# Fitting a Small Protein to the Face of a Cold Shock Domain

The target was a cold shock domain-containing protein from Actinomycetes, and the binder was a 79-residue minibinder.

Target sequence: MVQATVRQWDEDEGWGIIDSEETPGGCWANFSMIEMPGYRFLTAGDSVILEWEAGEQDGFDYVAVRITPSPETSKG

Starting binder sequence: MRKVIVYFVNSPKGKIYLYEFIVEDSKSMKEIAEEVVKNIRKTYGIKGEYQYAEKPNLGLVSFWSEKEKRIVILKIELQ

Predicted structure:
Amino acid sequence: MVQATVRQWDEDEGWGIIDSEETPGGCWANFSMIEMPGYRFLTAGDSVILEWEAGEQDGFDYVAVRITPSPETSKG
Amino acid sequence: MRKVIVYFVNSPKGKIYLYEFIVEDSKSMKEIAEEVVKNIRKTYGIKGEYQYAEKPNLGLVSFWSEKEKRIVILKIELQ
């Protein structure tokens, strides 16, 4: 698992790309991999914990297995 | 009666229209999604479970396609 940042997400299509140091070029992700209640989507710039595996998906070399949104933490 | 439109959102060519049909106003989005999966199961080689999400007038279905050799996402619009 790794700290990652959402590069882009299409809410109405249910997929996006996540960036991390462990997934150069980007990691493809879809809504089913997101651990949250309700309609599962992400927003560009969000911090997440990413579990990934190597595999080709839609031109990317990494595919998300599980995505856990990180709580926003105010540094006050 | 309401129209349902189905798209393949992550096709190699981008989002493409697949087909459409009419449903009674009483059909839920989940019931519509089950019908869509039943109709396309052979075309995409769906052998396992599919993943589902919905919000008002929108359904998403995701599955591993044996024929596409990748994860496929369908968008179901209810008009």
């Amino acid at each position: 698992m790794v700290q990652a940042t959402v590069r882009q997400w299409d809410e109405d299509e249910g997929w996006g790309i996540i960036d991390s140091e462990e997934t150069p070029g980007g990691c493809w992700a879809n809504f089913s991999m997101i651990e949250m209640p309700g309609y599962r989507f992400l927003t560009a710039g969000d911090s997440v914990i990413l579990e990934w595996e190597a595999g080709e998906q839609d031109g990317f070399d990494y595919v998300a297995v599980r995505i856990t949104p990180s709580p926003e933490t105010s540094k006050g | 009666m309401r129209k349902v439109i189905v798209y393949f959102v992550n096709s190699p060519k981008g989002k493409i229209y697949l087909y459409e049909f009419i449903v009674e106003d009483s059909k839920s989005m989940k019931e519509i999604a089950e019908e869509v999966v039943k109709n396309i199961r052979k075309t995409y080689g769906i052998k396992g479970e599919y993943q589902y999400a919905e919000k008002p007038n929108l359904g998403l279905v995701s599955f591993w396609s044996e024929k596409e050799k990748r994860i496929v996402i369908l968008k179901i619009e209810l008009q």

Cold shock domains are small β-barrel proteins best known for binding single-stranded nucleic acids. The structures and the outcomes below are all computed, not measured, and experiments might show different binding.

The site on the target had three neighborhoods. At its center, Phe31 and Ser32 lay beside Tyr39 and Arg40. To one side was an acidic loop, Glu11, Asp12 and Glu13. To the other were Trp15, Trp28 and Asn30, with Gln57 and Asp58 nearby. The binder met this surface mainly with strands 3, 4 and 5. Its Ala53 and Leu60 touched Phe31 and Tyr39, its Lys55 formed salt bridges with Glu11 and Asp12, and its Ile71 and Ile73 covered Trp28.

## The Phe31 Center and the Acidic Loop

The first variant carried A53I/L60F/K75M. In the starting binder, Ala53 rested against target Phe31 and Tyr39, Leu60 touched Glu13, Phe31 and Tyr39, and Lys75 came only marginally near Asp12. All told, the variant was predicted to bind the target far more weakly, so the starting design remained the current lead. Ile53 and Phe60 both kept Phe31 but lost Tyr39, while binder Lys55 lost its salt bridge with Asp12. The bulkier side chains may have fitted poorly in this part of the interface.

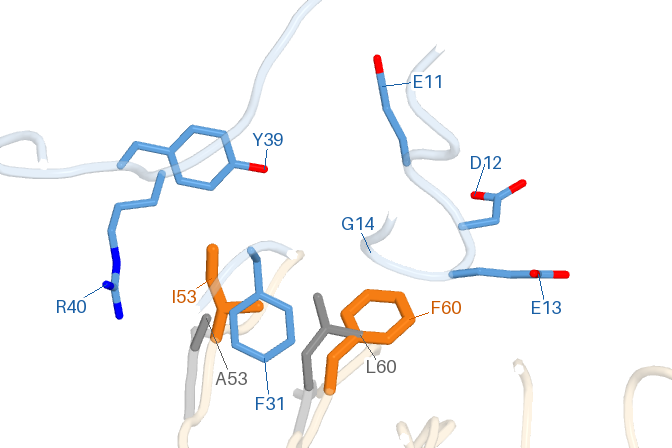
Binder mutations A53I and L60F near target Phe31, Tyr39 and Arg40, with the old side chains gray, the new ones orange and the target's residues blue. The close-ups each come from a single predicted structure, whose polar contacts are dashed; only those that persist from model to model count as bonds in the text.

The next variant, K15D/V61G, changed a loop residue and a strand 4 residue. Lys15 lay at the margin of target Glu13, and Val61 made only slight contact with Phe31. Here K15D/V61G lowered predicted binding, and the current lead was kept. Asp15 placed a negative charge close to Glu13, and repulsion between like charges probably contributed. New hydrogen bonds from binder Gln51 to Arg40 and from Ser62 to Ser32 did not make up the difference.

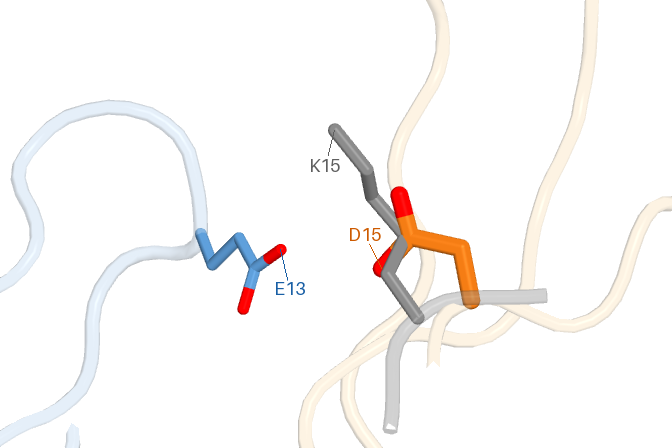
Binder mutation K15D beside target Glu13.

Attention then moved to strand 3 with I40V/Q51D/A53N. Ile40, in helix 1, had no steady contact with the target. Gln51 touched Phe31 and Ser32, and Ala53 touched Phe31 and Tyr39. In this binder, I40V/Q51D/A53N boosted predicted binding, and the variant became the current lead. Asp51 kept its neighbors, while Asn53 added contact with Arg40 and a hydrogen bond to that residue's backbone. A small polar side chain may suit position 53, though the three mutations were not separated.

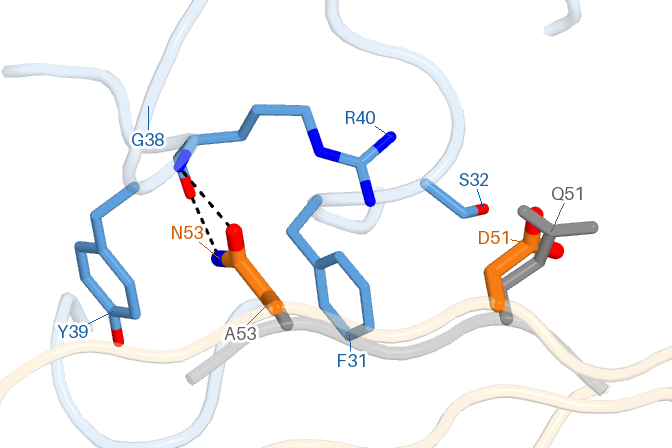
Binder mutations Q51D and A53N near target Phe31, Ser32, Tyr39 and Arg40.

## From the Acidic Loop to the Tryptophans

The L58S/L60K/I71F variant spanned strands 4 and 5. In the current lead, Leu58 lay against target Asp12, Leu60 touched Glu13, Phe31 and Tyr39, and Ile71 covered Trp28 and Gln57 while its backbone hydrogen-bonded to Gln57. All told, the variant was predicted to bind the target more weakly, and the lead stood. Ser58 lost its contact, but Lys60 hydrogen-bonded to the backbone of Glu11 and Asp12, and Phe71 reached Met33 and Val63 as well. Binder Lys15 and Lys75 gained salt bridges with Asp12 as Lys55 lost its own. These mostly favorable-looking contacts do not explain the decline.

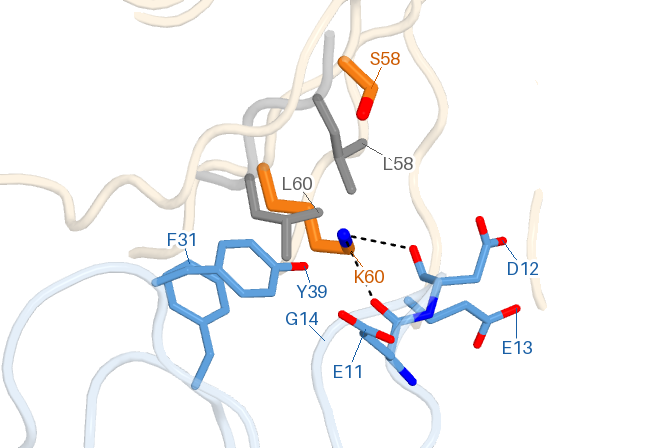
Binder mutations L58S and L60K near target Glu11, Asp12, Glu13 and Phe31.

In S62H/K75Y, both mutations introduced an aromatic ring. Ser62 hydrogen-bonded to target Asn30 and touched Phe31, and Lys75 lay against Asp12. Here S62H/K75Y lowered predicted binding by a large margin, leaving the current lead in place. His62 kept the bond to Asn30 and added contact with Ser32, and Tyr75 stayed beside Asp12, but binder Ile73 lost Trp15. One possible factor is that tyrosine lacks the positive charge lysine offered to Asp12.

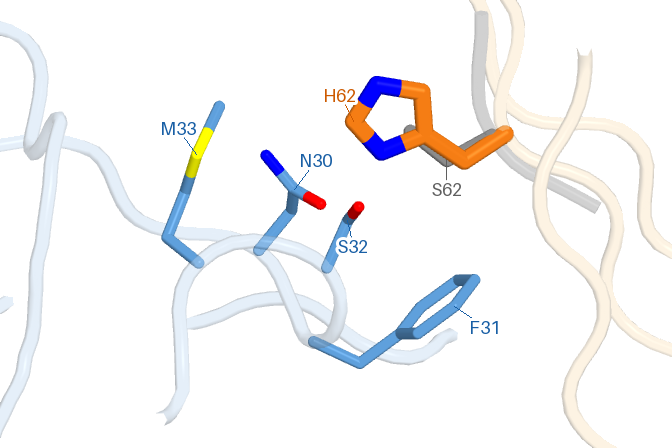
Binder mutation S62H near target Asn30, Phe31 and Ser32.

The N53Y/L60V variant returned to the center. Asn53 touched target Phe31, Tyr39 and Arg40 and hydrogen-bonded to the backbone of Arg40, while Leu60 bridged Glu13, Phe31 and Tyr39. In this binder, N53Y/L60V reduced predicted binding greatly, and the current lead was unchanged. Tyr53 bonded instead to the backbone of Glu11, and the backbone hydrogen bond from binder Tyr52 to Arg40 disappeared. Val60 kept only Phe31, probably because it is shorter than leucine.

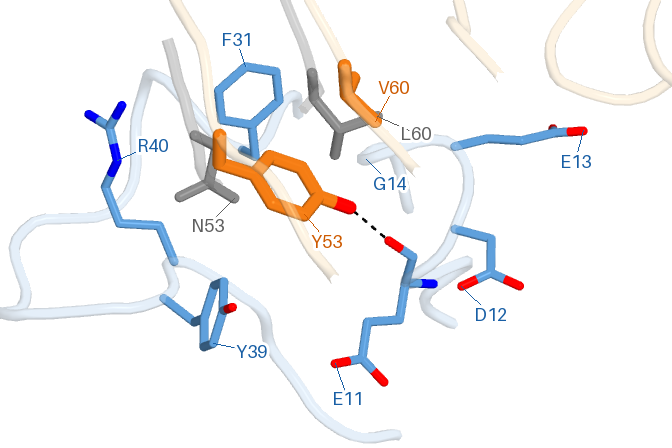
Binder mutations N53Y and L60V near target Glu11, Phe31, Tyr39 and Arg40.

## Charged Partners around the Center

With D51Q/K55N, two charged binder residues became neutral. Asp51 touched target Phe31 and Ser32; Lys55 held salt bridges with Glu11 and Asp12 and lay against Tyr39. All told, the variant was predicted to bind the target more weakly, and it was not carried forward. Gln51 kept Ser32 but lost Phe31, and Asn55 was left with a faint contact at Tyr39. Binder Lys75 did gain a salt bridge with Asp12. The likeliest reason for the decline is that neutral asparagine cannot replace lysine's charge pairing with the acidic loop.

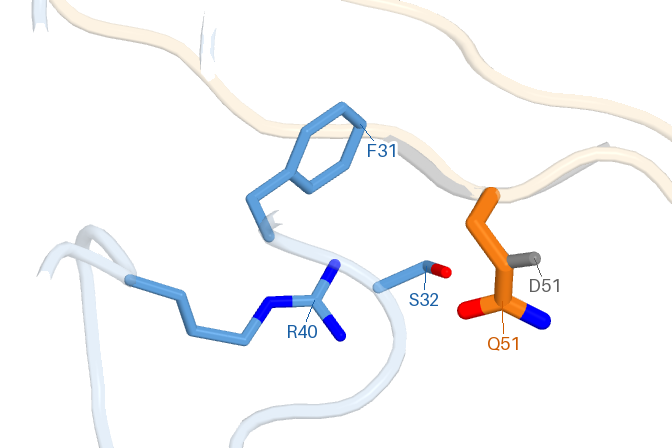
Binder mutation D51Q near target Phe31, Ser32 and Arg40.

The L58A/S62L/R70S variant touched three neighborhoods at once. Leu58 lay against target Asp12, Ser62 hydrogen-bonded to Asn30 and touched Phe31, and Arg70 formed a salt bridge with Asp58. Here L58A/S62L/R70S kept predicted binding about steady, and the current lead was retained. Ala58 lost its contact and Ser70 lost the salt bridge, while Leu62 covered Asn30, Phe31 and Ser32. Binder Lys15 gained a salt bridge with Asp12, and Asp51 gained one with Arg40. These gains may have offset the losses, although the combination cannot show how much each mattered.

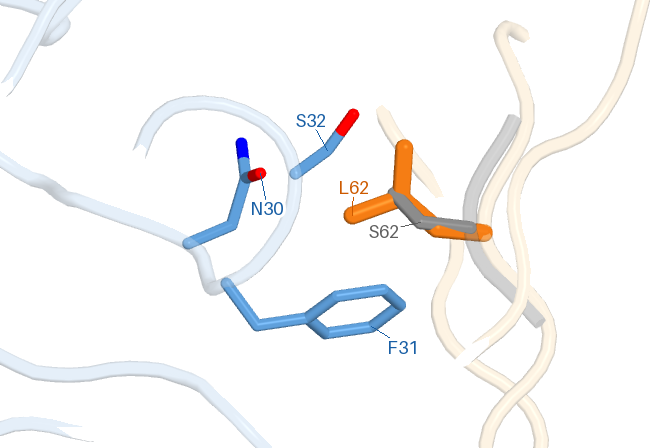
Binder mutation S62L near target Asn30, Phe31 and Ser32.

## Strands 4 and 5 beside Asn30

Next came S62P/I73M. Ser62 had its hydrogen bond to target Asn30 and its contact with Phe31, and Ile73 lay against Trp15. In this binder, S62P/I73M reduced predicted binding greatly, and the current lead stayed. Pro62 kept Phe31 without the hydrogen bond, while Met73 moved to Asn30 and Phe31 and gave up Trp15. Losing that nonpolar contact with an aromatic ring may have contributed, but the two mutations were not tested apart.

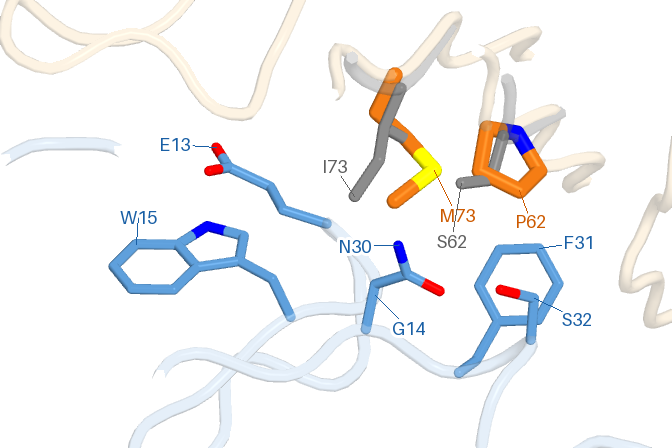
Binder mutations S62P and I73M near target Trp15, Asn30 and Phe31.

The V4A/S62A variant trimmed two side chains. Val4, in strand 1, had no steady contact with the target, and Ser62 was still bonded to target Asn30 and resting against Phe31. All told, the variant was predicted to bind the target more strongly, and it became the current lead. Ala62 kept Phe31 but not the hydrogen bond, so that bond was evidently not essential in the model. A small nonpolar side chain may suit the spot beside Phe31, though V4A could also have contributed.

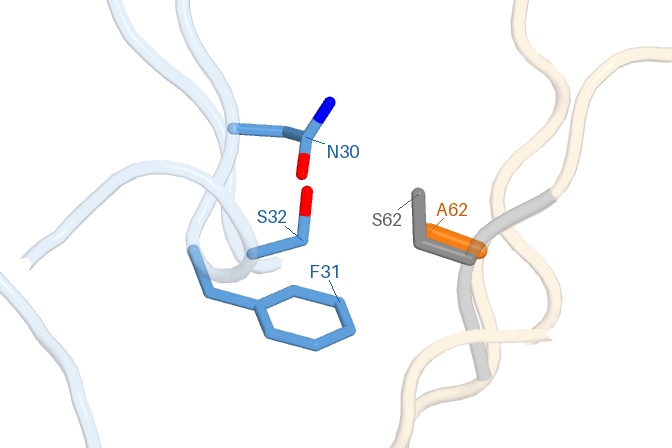
Binder mutation S62A near target Asn30, Phe31 and Ser32.

## Strand 3 and Its Neighbors

The A4V/D51Q variant restored the starting residues at both positions. Ala4 had no steady target contact, and Asp51 touched target Phe31 and Ser32. Here A4V/D51Q lowered predicted binding, and the current lead held. Gln51 touched the same two residues and Val4 still touched none, so the listed contacts do not explain the change. Gln51 does lack aspartate's negative charge, which may be useful near positively charged Arg40.

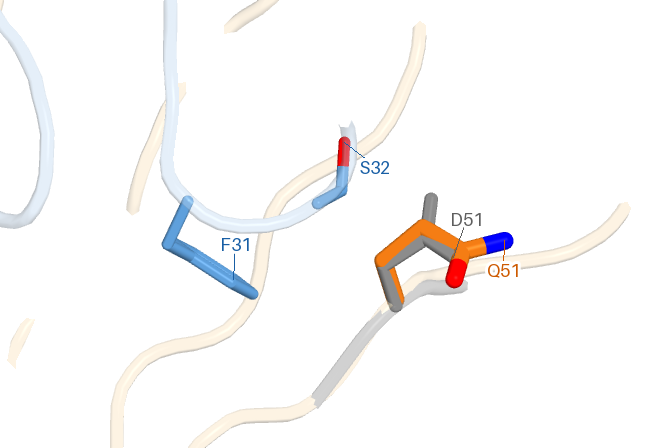
Binder mutation D51Q near target Phe31 and Ser32.

In D51S/L58F/I71L, Asp51 again began against target Phe31 and Ser32, Leu58 against Asp12, and Ile71 against Trp28 and Gln57, with its backbone bonded to Gln57. In this binder, D51S/L58F/I71L reduced predicted binding greatly, and the current lead survived. All three new residues kept their predecessors' contacts. The visible losses were elsewhere: binder Lys55 lost its salt bridge with Asp12, and Leu60 lost Tyr39. The larger Phe58 may have disturbed its surroundings, but this remains uncertain.

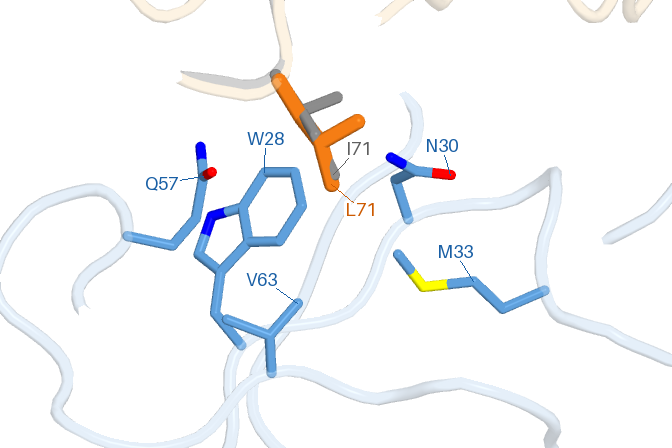
Binder mutation I71L near target Trp28 and Gln57.

The K38N/N53V/A62S variant began from a helix residue, Lys38, with no steady target contact; Asn53, bonded to the backbone of target Arg40 and touching Phe31, Tyr39 and Arg40; and Ala62, against Phe31. All told, the variant was predicted to bind the target more weakly, so the lead did not change. Val53 kept its neighbors but, having a nonpolar side chain, could not keep the hydrogen bond, a likely part of the decline. Ser62 regained its bond to Asn30, and binder Ser11 gained contacts with Trp15, Trp28 and Asp58. Binder Asn10 lost Asp58, Tyr52 lost its backbone bond to Arg40, and Ile73 lost Trp15.

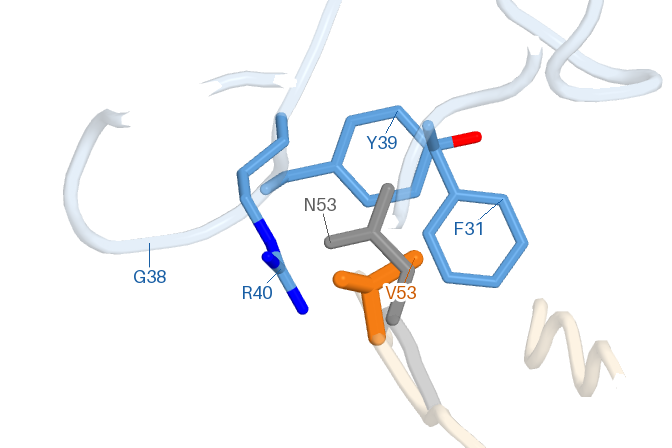
Binder mutation N53V near target Phe31, Tyr39 and Arg40.

The F8N/E34K/Y52V variant mostly changed residues away from the target. Phe8 and Glu34 had no steady contact, and Tyr52 contributed a hydrogen bond from its backbone to target Arg40. Here F8N/E34K/Y52V raised predicted binding, and the variant became the current lead. Val52 kept the backbone bond. Elsewhere, binder Asp51 gained a salt bridge with Arg40, Leu60 reached Asp12, and Ile73 reached Asn30. These gains fit the improvement, but they do not reveal which mutation was responsible.

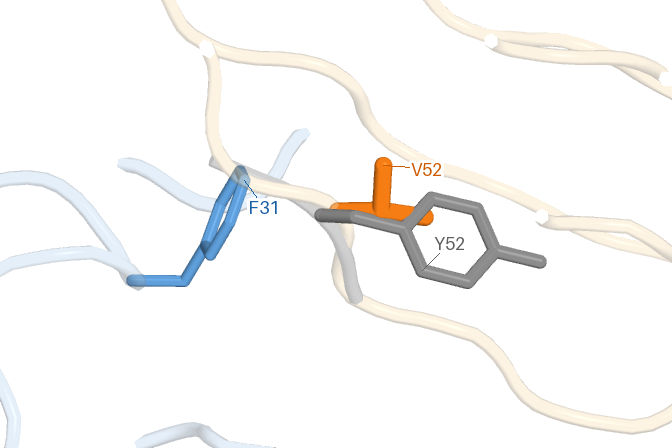
Binder mutation Y52V near target Phe31.

With V52M/N53M/E54Y, three adjacent strand 3 residues became larger. Val52 supplied the backbone bond to target Arg40, Asn53 touched Phe31, Tyr39 and Arg40 and bonded to the backbone of Arg40, and Glu54 made marginal contact with Tyr39. In this binder, V52M/N53M/E54Y reduced predicted binding greatly, and the current lead was kept. The model did not settle on a reliable placement for this variant, so its contacts cannot be read and offer no explanation.

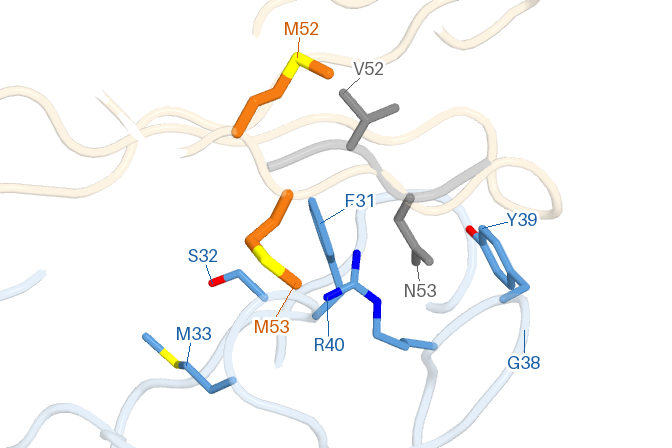
Binder mutations V52M and N53M, laid onto the earlier design's pose, near target Phe31, Tyr39 and Arg40.

The N53A/L60A variant cut back two central side chains. Asn53 had the contacts just described, and Leu60 touched target Asp12, Glu13, Phe31 and Tyr39. All told, the variant was predicted to bind the target far more weakly, and it was set aside. Ala53 kept Phe31 and Tyr39 but lost Arg40, and Ala60 kept only Phe31, despite a new contact between binder Lys55 and Glu11. Alanine was probably too small to replace leucine's broad nonpolar contact.

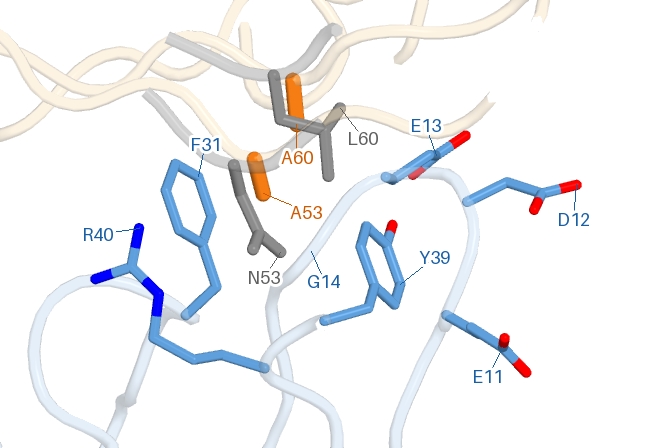
Binder mutations N53A and L60A near target Asp12, Glu13, Phe31, Tyr39 and Arg40.

## The Finished Interface

The F8N/E34K/Y52V variant was therefore the overall best, with predicted binding far stronger than that of the starting design. It also carried the earlier mutations I40V, Q51D, A53N, V4A and S62A.

Final binder sequence: MRKAIVYNVNSPKGKIYLYEFIVEDSKSMKEIAKEVVKNVRKTYGIKGEYDVNEKPNLGLVAFWSEKEKRIVILKIELQ

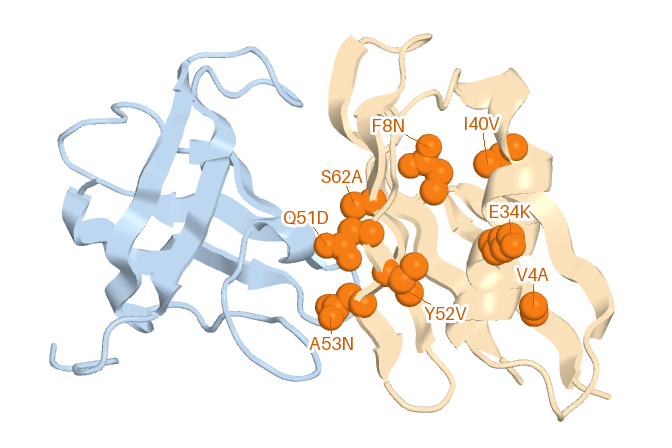
The whole final complex, with the target pale blue, the binder pale orange and the side chains that differ from the start shown as orange spheres.

## What This Target Wants from a Binder

The predictions favor a nonpolar center flanked by well-placed charges. At binder position 60, leucine spanned Phe31, Tyr39 and the acidic loop; variants with phenylalanine, lysine, valine or alanine there all fared worse, always alongside other mutations. At position 53, asparagine could reach the backbone of Arg40, and variants replacing it with tyrosine, valine, methionine or alanine all declined. Position 62 favored small, nonpolar alanine beside Phe31, while the variant with leucine was about neutral in its combination.

Charge mattered around this center. Lysine at position 55 suited Glu11 and Asp12, and aspartate at position 51 suited the neighborhood of Arg40. A negative charge at position 15, facing Glu13, is best avoided. Arginine at position 70 paired with Asp58, but a variant without it held steady, so its importance is unclear.

On strand 5, isoleucine at positions 71 and 73 covered the tryptophan side, and the variants that replaced either one declined. Leucine at position 58 appeared more negotiable: the variant with alanine was neutral, while those with serine or phenylalanine fell. Because every variant combined mutations, these are preferences to test singly, not settled rules. The predictions favor keeping the nonpolar core, matching charges at its edges, and avoiding bulk on strand 3.